Client: The target is a bacterial O-acetyl-ADP-ribose deacetylase, with this sequence: MIKIGNKTIEIKKGDITKEHSDAIVNPANSRLQHGGGAALAIVSAGGFEIQNDSNKLISIIGSVPVGKAIITYGHKLPAKFVIHTVGPVMGEGNENEKLKKAVTSVLNLAECYNLHSISIPAISSGIFGFPKDKCAEILLGTTIEFFKKKDTSLNKVVMCNFDEKTYNIFLEKSKKYLLK

The starting minibinder is: MKDEKEKKLVKRAKKSLSDIIKILKSYSGIDEEFIEAVQAFYDNIDDFDIEEIKEKIEDFMEYLKSKIKKSPPNSIINLILNVFNVIFDDFIDE

Folding the sequences together gives this model.
């Protein structure tokens, strides 16, 4: 557990759809078509209303750019909200900065909605191909930087990883922030 | 006054504003004064410079955030706030 004043970052192995945080993060595509992976799991657990809310937004704005985020209600999820963010696909260029921007957008939305806790998966690491170790570095580093710069309602971030390998990578990468 | 890039941003914002004004007028949970303010902004957006547009959008977002502080806001308020947030980000990223 990383602590920055009264704020915490927890690393957890678990199913993000069962998280009781105020919001969970969905690693979405730009069209918010939640058809596979974590996105499909979230809609399956939370209900089709999440896809309906996403479709209404896309009908107005067209798409969500890489590095941006939007928020929907969680409906049947234990979490109150879902924050959908679009991370980079490996090979498109500037992937590290784009992933940092996506995490920052998530954190800013959590603050906008006065959320106290969020649960975040490894963004861009699955079919988007982002290396898991660099993903962990960026997610942890960006969240710590955010907590250091802002007095915010957000006081708990959970890095929620489904698989053991990703969980252990996040634990290993977190060690340098425990020694600071 | 506006260059071609700024004109494209304003055109895109106008389309989104037109759509959300229709939603606002059909939804009874929003103050008429707010709906009138958004309508007036839409009607006159070509007369505002980029900084004035950003300030107006921030004002609308603050109103909507005040509604979200009351738990829980409905899907309509959330949709409209998402749209304003996307419009605002477009003007900042440019």
């Amino acid at each position: 557990m990383i602590k920055i004043g009264n704020k915490t970052i927890e690393i957890k192995k678990g199913d993000i759809t069962k998280e009781h945080s105020d919001a969970i993060v969905n690693p979405a595509n730009s069209r918010l078509q939640h058809g596979g992976g974590a996105a499909l799991a979230i809609v399956s657990a939370g209900g089709f209303e999440i896809q309906n809310d996403s479709n209404k937004l896309i009908s107005i704005i067209g798409s969500v750019p890489v590095g941006k985020a939007i928020i929907t209600y969680g409906h049947k999820l234990p979490a109150k909200f879902v924050i959908h963010t679009v991370g980079p696909v490996m090979g498109e260029g500037n992937e590290n900065e784009k992933l940092k921007k996506a995490v920052t957008s998530v954190l800013n939305l959590a603050e906008c909605y006065n959320l106290h806790s969020i649960s975040i998966p490894a963004i861009s690491s699955g079919i988007f191909g982002f290396p898991k170790d660099k993903c962990a570095e960026i997610l942890l580093g960006t969240t710590i930087e955010f907590f250091k710069k802002k007095d915010t309602s957000l006081n708990k971030v959970v890095m929620c990883n489904f698989d053991e390998k990703t969980y252990n990578i996040f634990l290993e990468k977190s060690k340098k922030y425990l020694l600071k | 006054m506006k260059d071609e890039k700024e004109k494209k941003l304003v055109k895109r914002a106008k389309k989104s504003l037109s759509d959300i004004i229709k939603i606002l007028k059909s939804y009874s949970g929003i103050d008429e004064e707010f709906i009138e303010a958004v309508q007036a902004f839409y009607d006159n957006i070509d007369d505002f410079d980029i900084e004035e547009i950003k300030e107006k959008i921030e004002d609308f977002m603050e109103y909507l955030k005040s509604k979200i502080k009351k738990s829980p806001p409905n899907s309509i308020i959330n949709l409209i706030l998402n749209v304003f947030n996307v419009i605002f980000d477009d003007f900042i990223d440019e």

Consultant: Every structure and outcome here is a computational prediction, with nothing measured in a lab.

Client: What does I23V do in the binder's first helix?

Consultant: This mutant ranks about the same, so the parent sequence stays. Binder I23 only grazes target I60, and the shorter valine has no steady contact with the target. That fringe contact seems to contribute little.

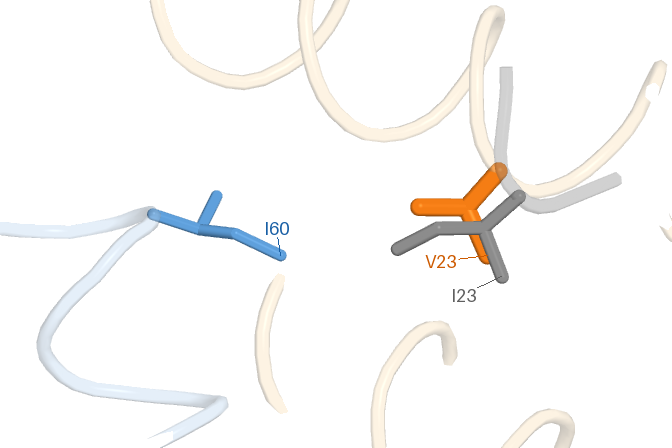
I23V is shown with the old side chain in gray, the new one in orange and target I60 in blue. Here and below, any dashes link polar atoms that lie close in one sampled model; some don't hold up in repeat predictions, and the text doesn't count them.

Client: What about K65Y in helix 3 together with N78F in helix 4?

Consultant: The ranking is essentially unchanged, and neither substitution is kept. Binder Y65 rests against target C112 as the lysine does. F78 gives up the asparagine's hydrogen bonds to target Y113 and the I71 backbone, and lies against target F81 and Y113. Elsewhere, binder R12 and S16 gain hydrogen bonds to the target backbone, while binder P73 stops leaning on target Y73. The gains and losses may cancel.

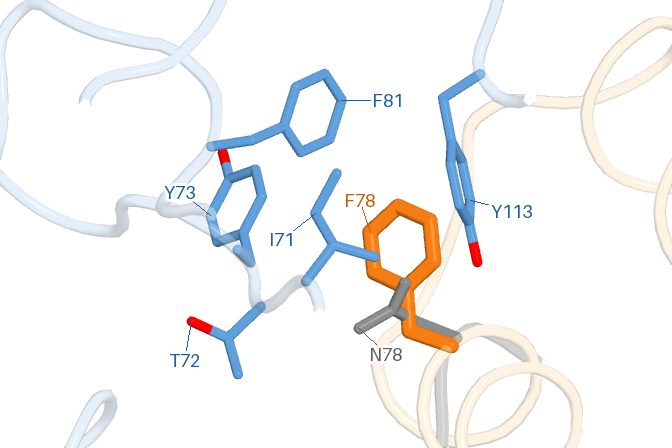
N78F is shown with target I71, T72, Y73, F81 and Y113.

Client: And K69Q, in helix 3?

Consultant: It ranks better and becomes the parent sequence. Binder K69 brushes target N114, and the glutamine makes similarly faint contact with target C112, Y113 and N114. A neutral amide may suit this helix end better than a positive charge, but such light contacts do not really explain the gain.

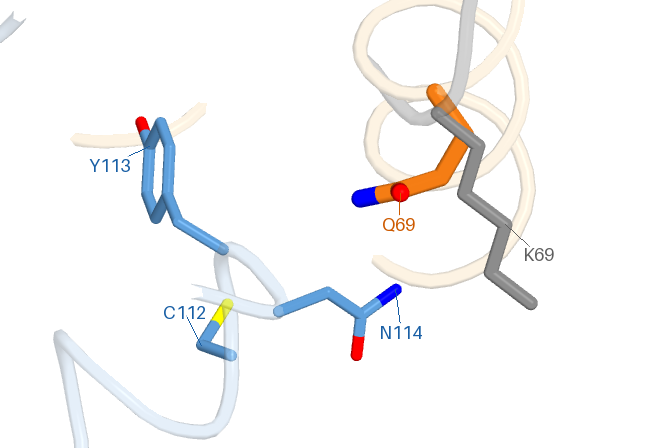
K69Q is shown with target C112, Y113 and N114.

Client: How do N78I and L81Y fare together in helix 4?

Consultant: The double mutant ranks better, and both substitutions are carried forward. Binder I78 trades the asparagine's hydrogen bonds for nonpolar contact with target I71 and Y73. Binder Y81 reaches target C112 as well as Y113, which the leucine already meets. Binder N74 loses its backbone hydrogen bond to target Y73. Fuller coverage of a hydrophobic patch plausibly outweighs the lost bonds, though neither substitution can be credited alone.

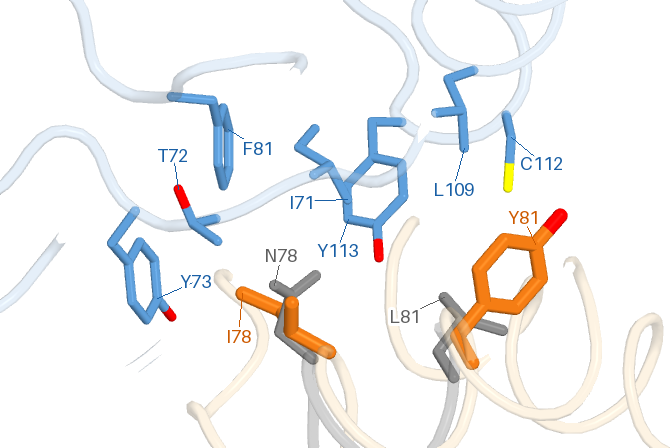
N78I and L81Y are shown with target I71, T72, Y73, F81, L109, C112 and Y113.

Client: What happens with V83I, in the same helix?

Consultant: It ranks far worse, so valine stays. Either side chain sits against target I60 and I61, and the mutant loses the salt bridge from binder D93 to target K101. Isoleucine adds a carbon without finding a new partner, which suggests a snug site where extra bulk displaces the helix.

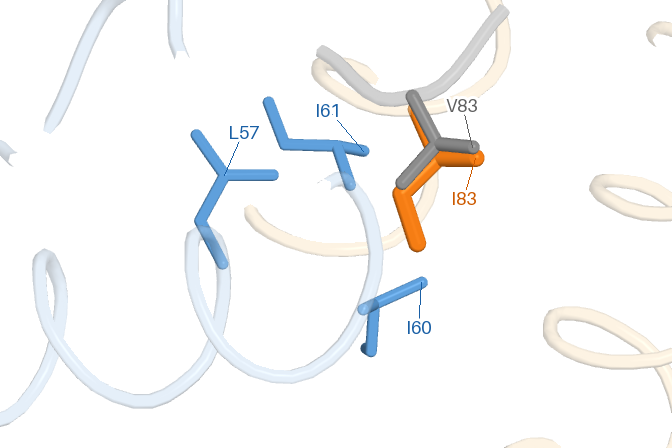
V83I is shown with target L57, I60 and I61.

Client: What about P73M, in the loop before helix 4?

Consultant: This one ranks worse and is dropped. In the parent sequence, binder P73 has a backbone hydrogen bond with target Y73. Methionine touches that tyrosine but lacks the bond. Proline's ring restricts the backbone, so it may hold the loop in the shape the bond needs.

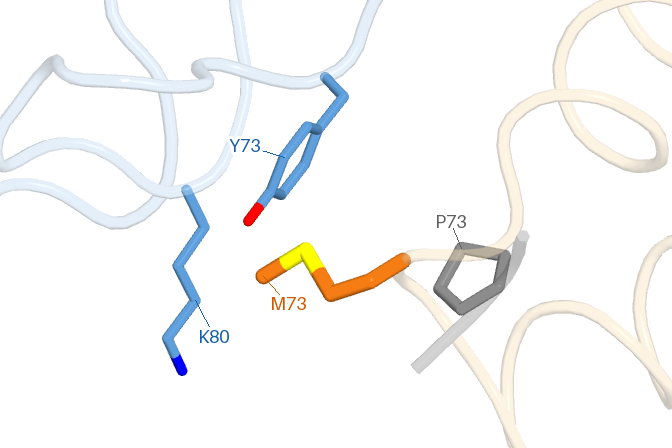
P73M is shown with target Y73 and K80, with the old binder laid onto the new pose.

Client: How does I23E compare, back in helix 1?

Consultant: It ranks better, and E23 joins the parent sequence. Where isoleucine only skims target I60, glutamate forms a salt bridge with target K56. Binder R12 also gains hydrogen bonds to the backbone of target I61 and S63, and binder D90 pairs with target K68. Since valine makes no difference here, the benefit probably comes from matching the lysine's charge.

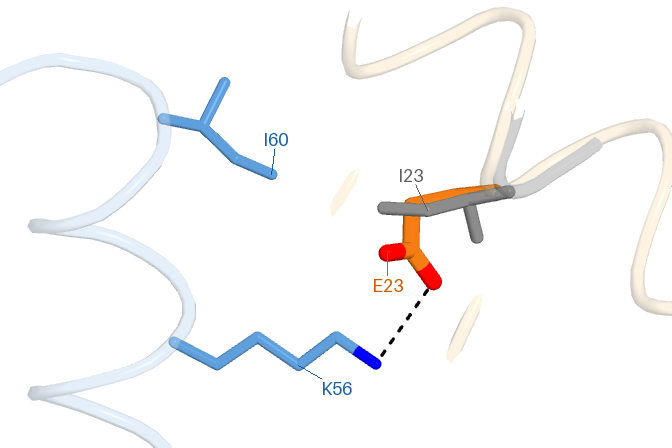
I23E is shown with target K56 and I60.

Client: What do the loop substitutions I30V and P73T do together?

Consultant: Together they rank far worse, and both are discarded. Binder position 30 has no steady target contact with either side chain. T73 touches target Y73 but loses proline's backbone hydrogen bond to it and the contact with target Y113.

Binder R12 loses its hydrogen bonds to the target, and E23 its salt bridge. New contacts, including binder Y27 with target K56 and binder D89 with target K68, evidently do not compensate. This mutant alone cannot separate the two substitutions.

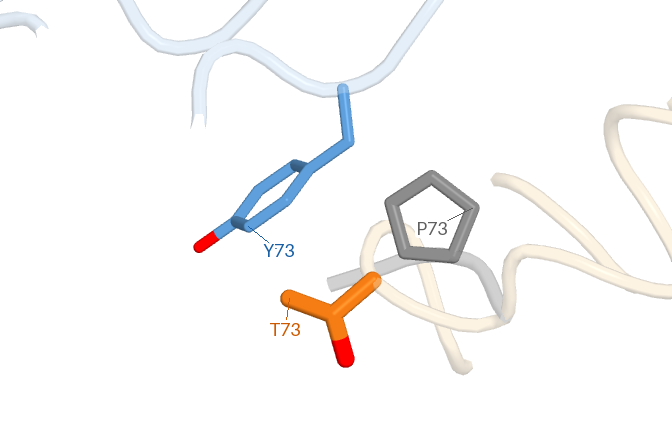
P73T is shown with target Y73, with the old binder overlaid on the new pose.

Client: And V83I, now that the parent sequence carries E23?

Consultant: Again it ranks far worse and is not kept. Binder I83 still meets target I60 and I61, but binder R12 and S16 lose their hydrogen bonds to the backbone of target S63 and I60, respectively. Binder D90 also parts from target K68. The same result in both backgrounds supports the idea of little spare room here.

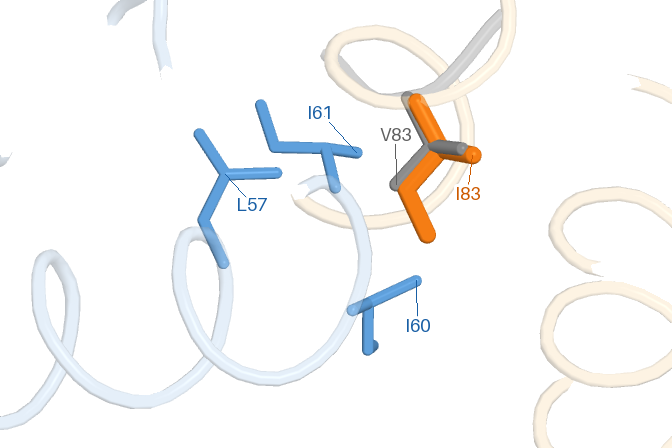
V83I is shown beside target L57, I60 and I61.

Client: What does reversing a charge in helix 1 with D19K do?

Consultant: The mutant ranks about level with the parent sequence, which keeps D19. Both side chains lie against target I60. Lysine adds a hydrogen bond to the backbone of target S59, and binder I20 comes into contact with target I60. The extra contacts bring no clear benefit, and the sign of the charge seems unimportant here.

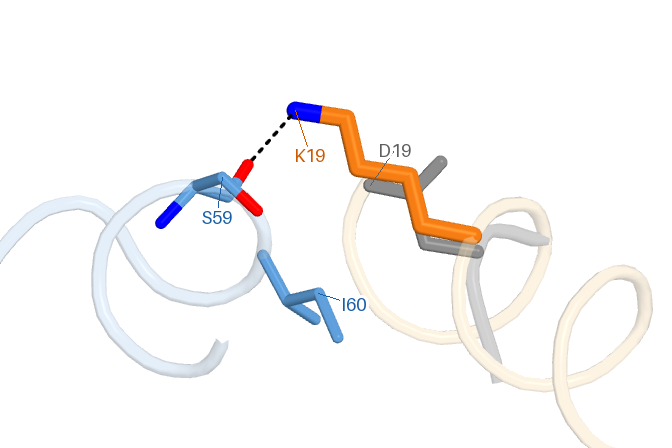
D19K is shown with target S59 and I60.

Client: What about P73T by itself?

Consultant: It ranks far worse, so proline remains. Threonine again touches target Y73 without the backbone hydrogen bond or the contact with target Y113, and binder R12 and S16 lose their bonds to the target backbone. P73T is therefore enough for a large drop without I30V. As methionine also ranks worse, proline's shaping of the loop may help seat the whole binder.

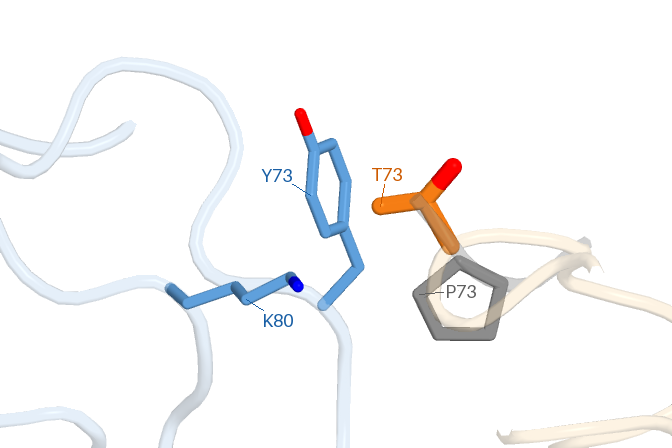
P73T is shown with target Y73 and K80, with the old binder laid onto the new pose.

Client: How does Q69H fare in helix 3?

Consultant: Histidine ranks worse, and glutamine is retained. In this background, both form a hydrogen bond to the backbone of target C112 and rest against target N114. The losses are distant: binder R12 no longer bonds to the target backbone, and binder D93 loses its salt bridge with target K68. The stiffer ring might shift the binder, but the local contacts do not explain the result.

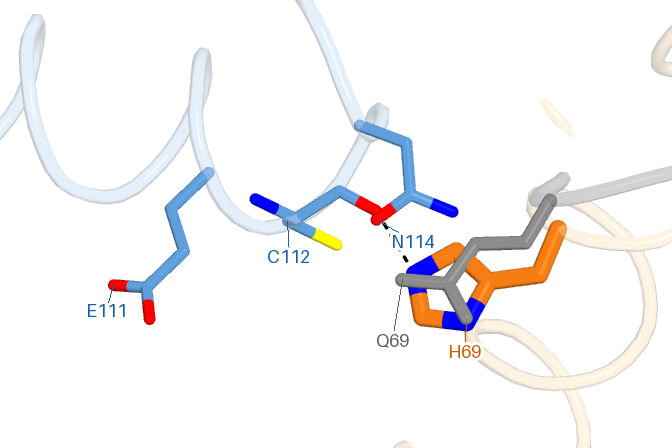
Q69H is shown with target E111, C112 and N114.

Client: And S71G, in the loop after helix 3?

Consultant: It makes no real difference to the ranking, and the parent sequence stands. Neither serine nor glycine holds a steady target contact. Binder N85 loses its hydrogen bond to the backbone of target A69, apparently at little cost.

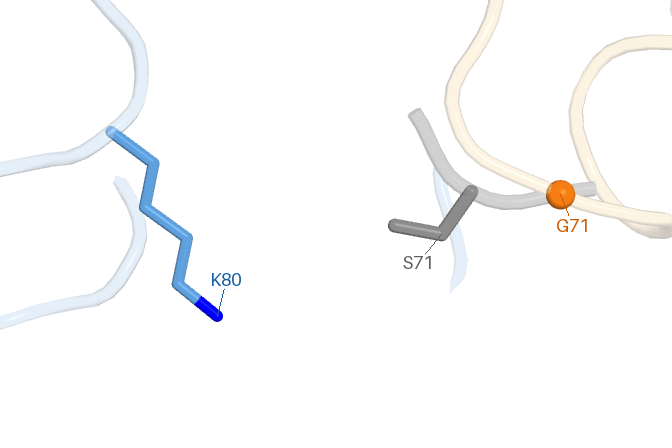
S71G is shown with target K80.

Client: What does D93N do near the binder's C terminus?

Consultant: It ranks about the same and is not adopted. Aspartate forms salt bridges with target K68 and K101, whereas neutral asparagine only hydrogen-bonds to K101. Binder D90 also loses its bridge to target K68. However, binder D89 now pairs with target K101 and binder N85 bonds to target K68, so neighboring polar residues may cover for one another.

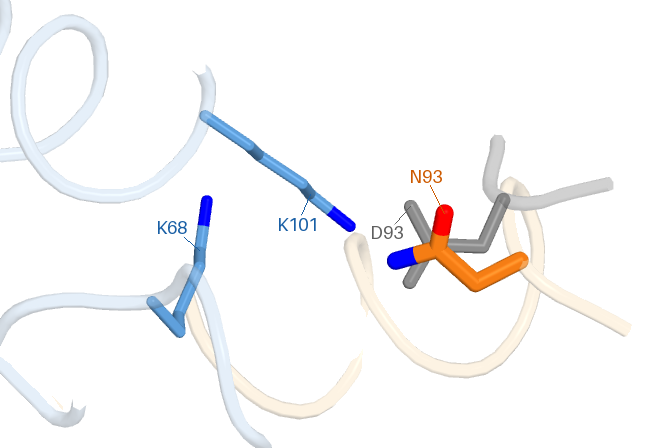
D93N is shown with target K68 and K101.

Client: What about I78L, in helix 4?

Consultant: This mutant ranks worse, so isoleucine stays. Binder I78 nestles against target I71, Y73 and Y113. Leucine keeps the tyrosines but leaves I71 for target T72 and F81. Binder Y81 shifts from target L109 to Y113, and the links from binder R12 to target S63 and from binder D90 to target K68 disappear. The side chains are equal in size, so where they branch probably matters.

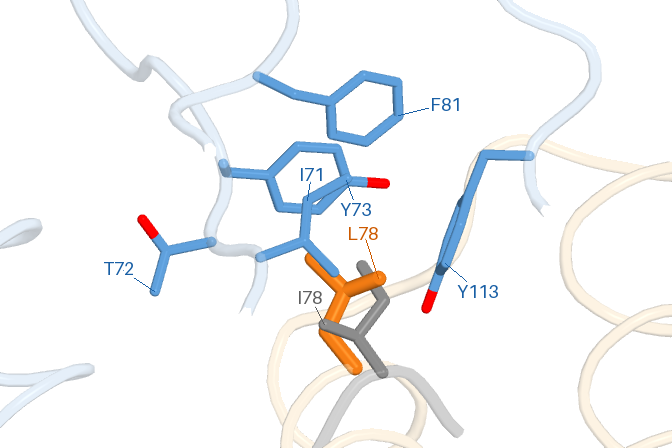
I78L is shown with target I71, T72, Y73, F81 and Y113.

Client: Which design is best overall?

Consultant: The one carrying I23E, K69Q, N78I and L81Y. It ranks far better than the start, and its interface is predicted with confidence. Its sequence is: MKDEKEKKLVKRAKKSLSDIIKELKSYSGIDEEFIEAVQAFYDNIDDFDIEEIKEKIEDFMEYLKSKIQKSPPNSIIILIYNVFNVIFDDFIDE

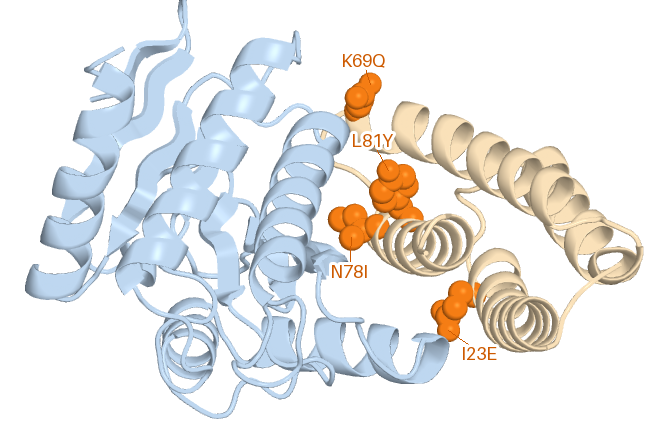
The final complex is shown with the target in pale blue, the binder in pale orange and the side chains that differ from the start as orange spheres.

Client: So what does this target want from a binder?

Consultant: The predictions favor a closely fitted, largely hydrophobic face on helix 4. Binder I78 covers target I71, Y73 and Y113, and aromatic Y81 covers target L109 and C112, though their gain is seen only as a pair. Binder L79, V83 and V86 cover target L57, I60 and I61, with small valine preferred at 83. Binder N82 bonds to the backbone of target I71, but like L79 and V86 it is never varied.

Around that core, the predictions favor proline at binder position 73, glutamine at 69 beside target C112 and N114, and glutamate at 23 opposite target K56. Binder R12 and S16 bond to the target backbone, and the acidic C-terminal region faces target K68 and K101. Binder positions 19, 71 and 93 tolerate the substitutions tried.

They disfavor replacing binder P73 with methionine or threonine, histidine at 69, leucine at 78 and isoleucine at 83. In this modelled interface, even a conservative hydrophobic swap can be costly, so a side chain's shape needs as much attention as its chemistry.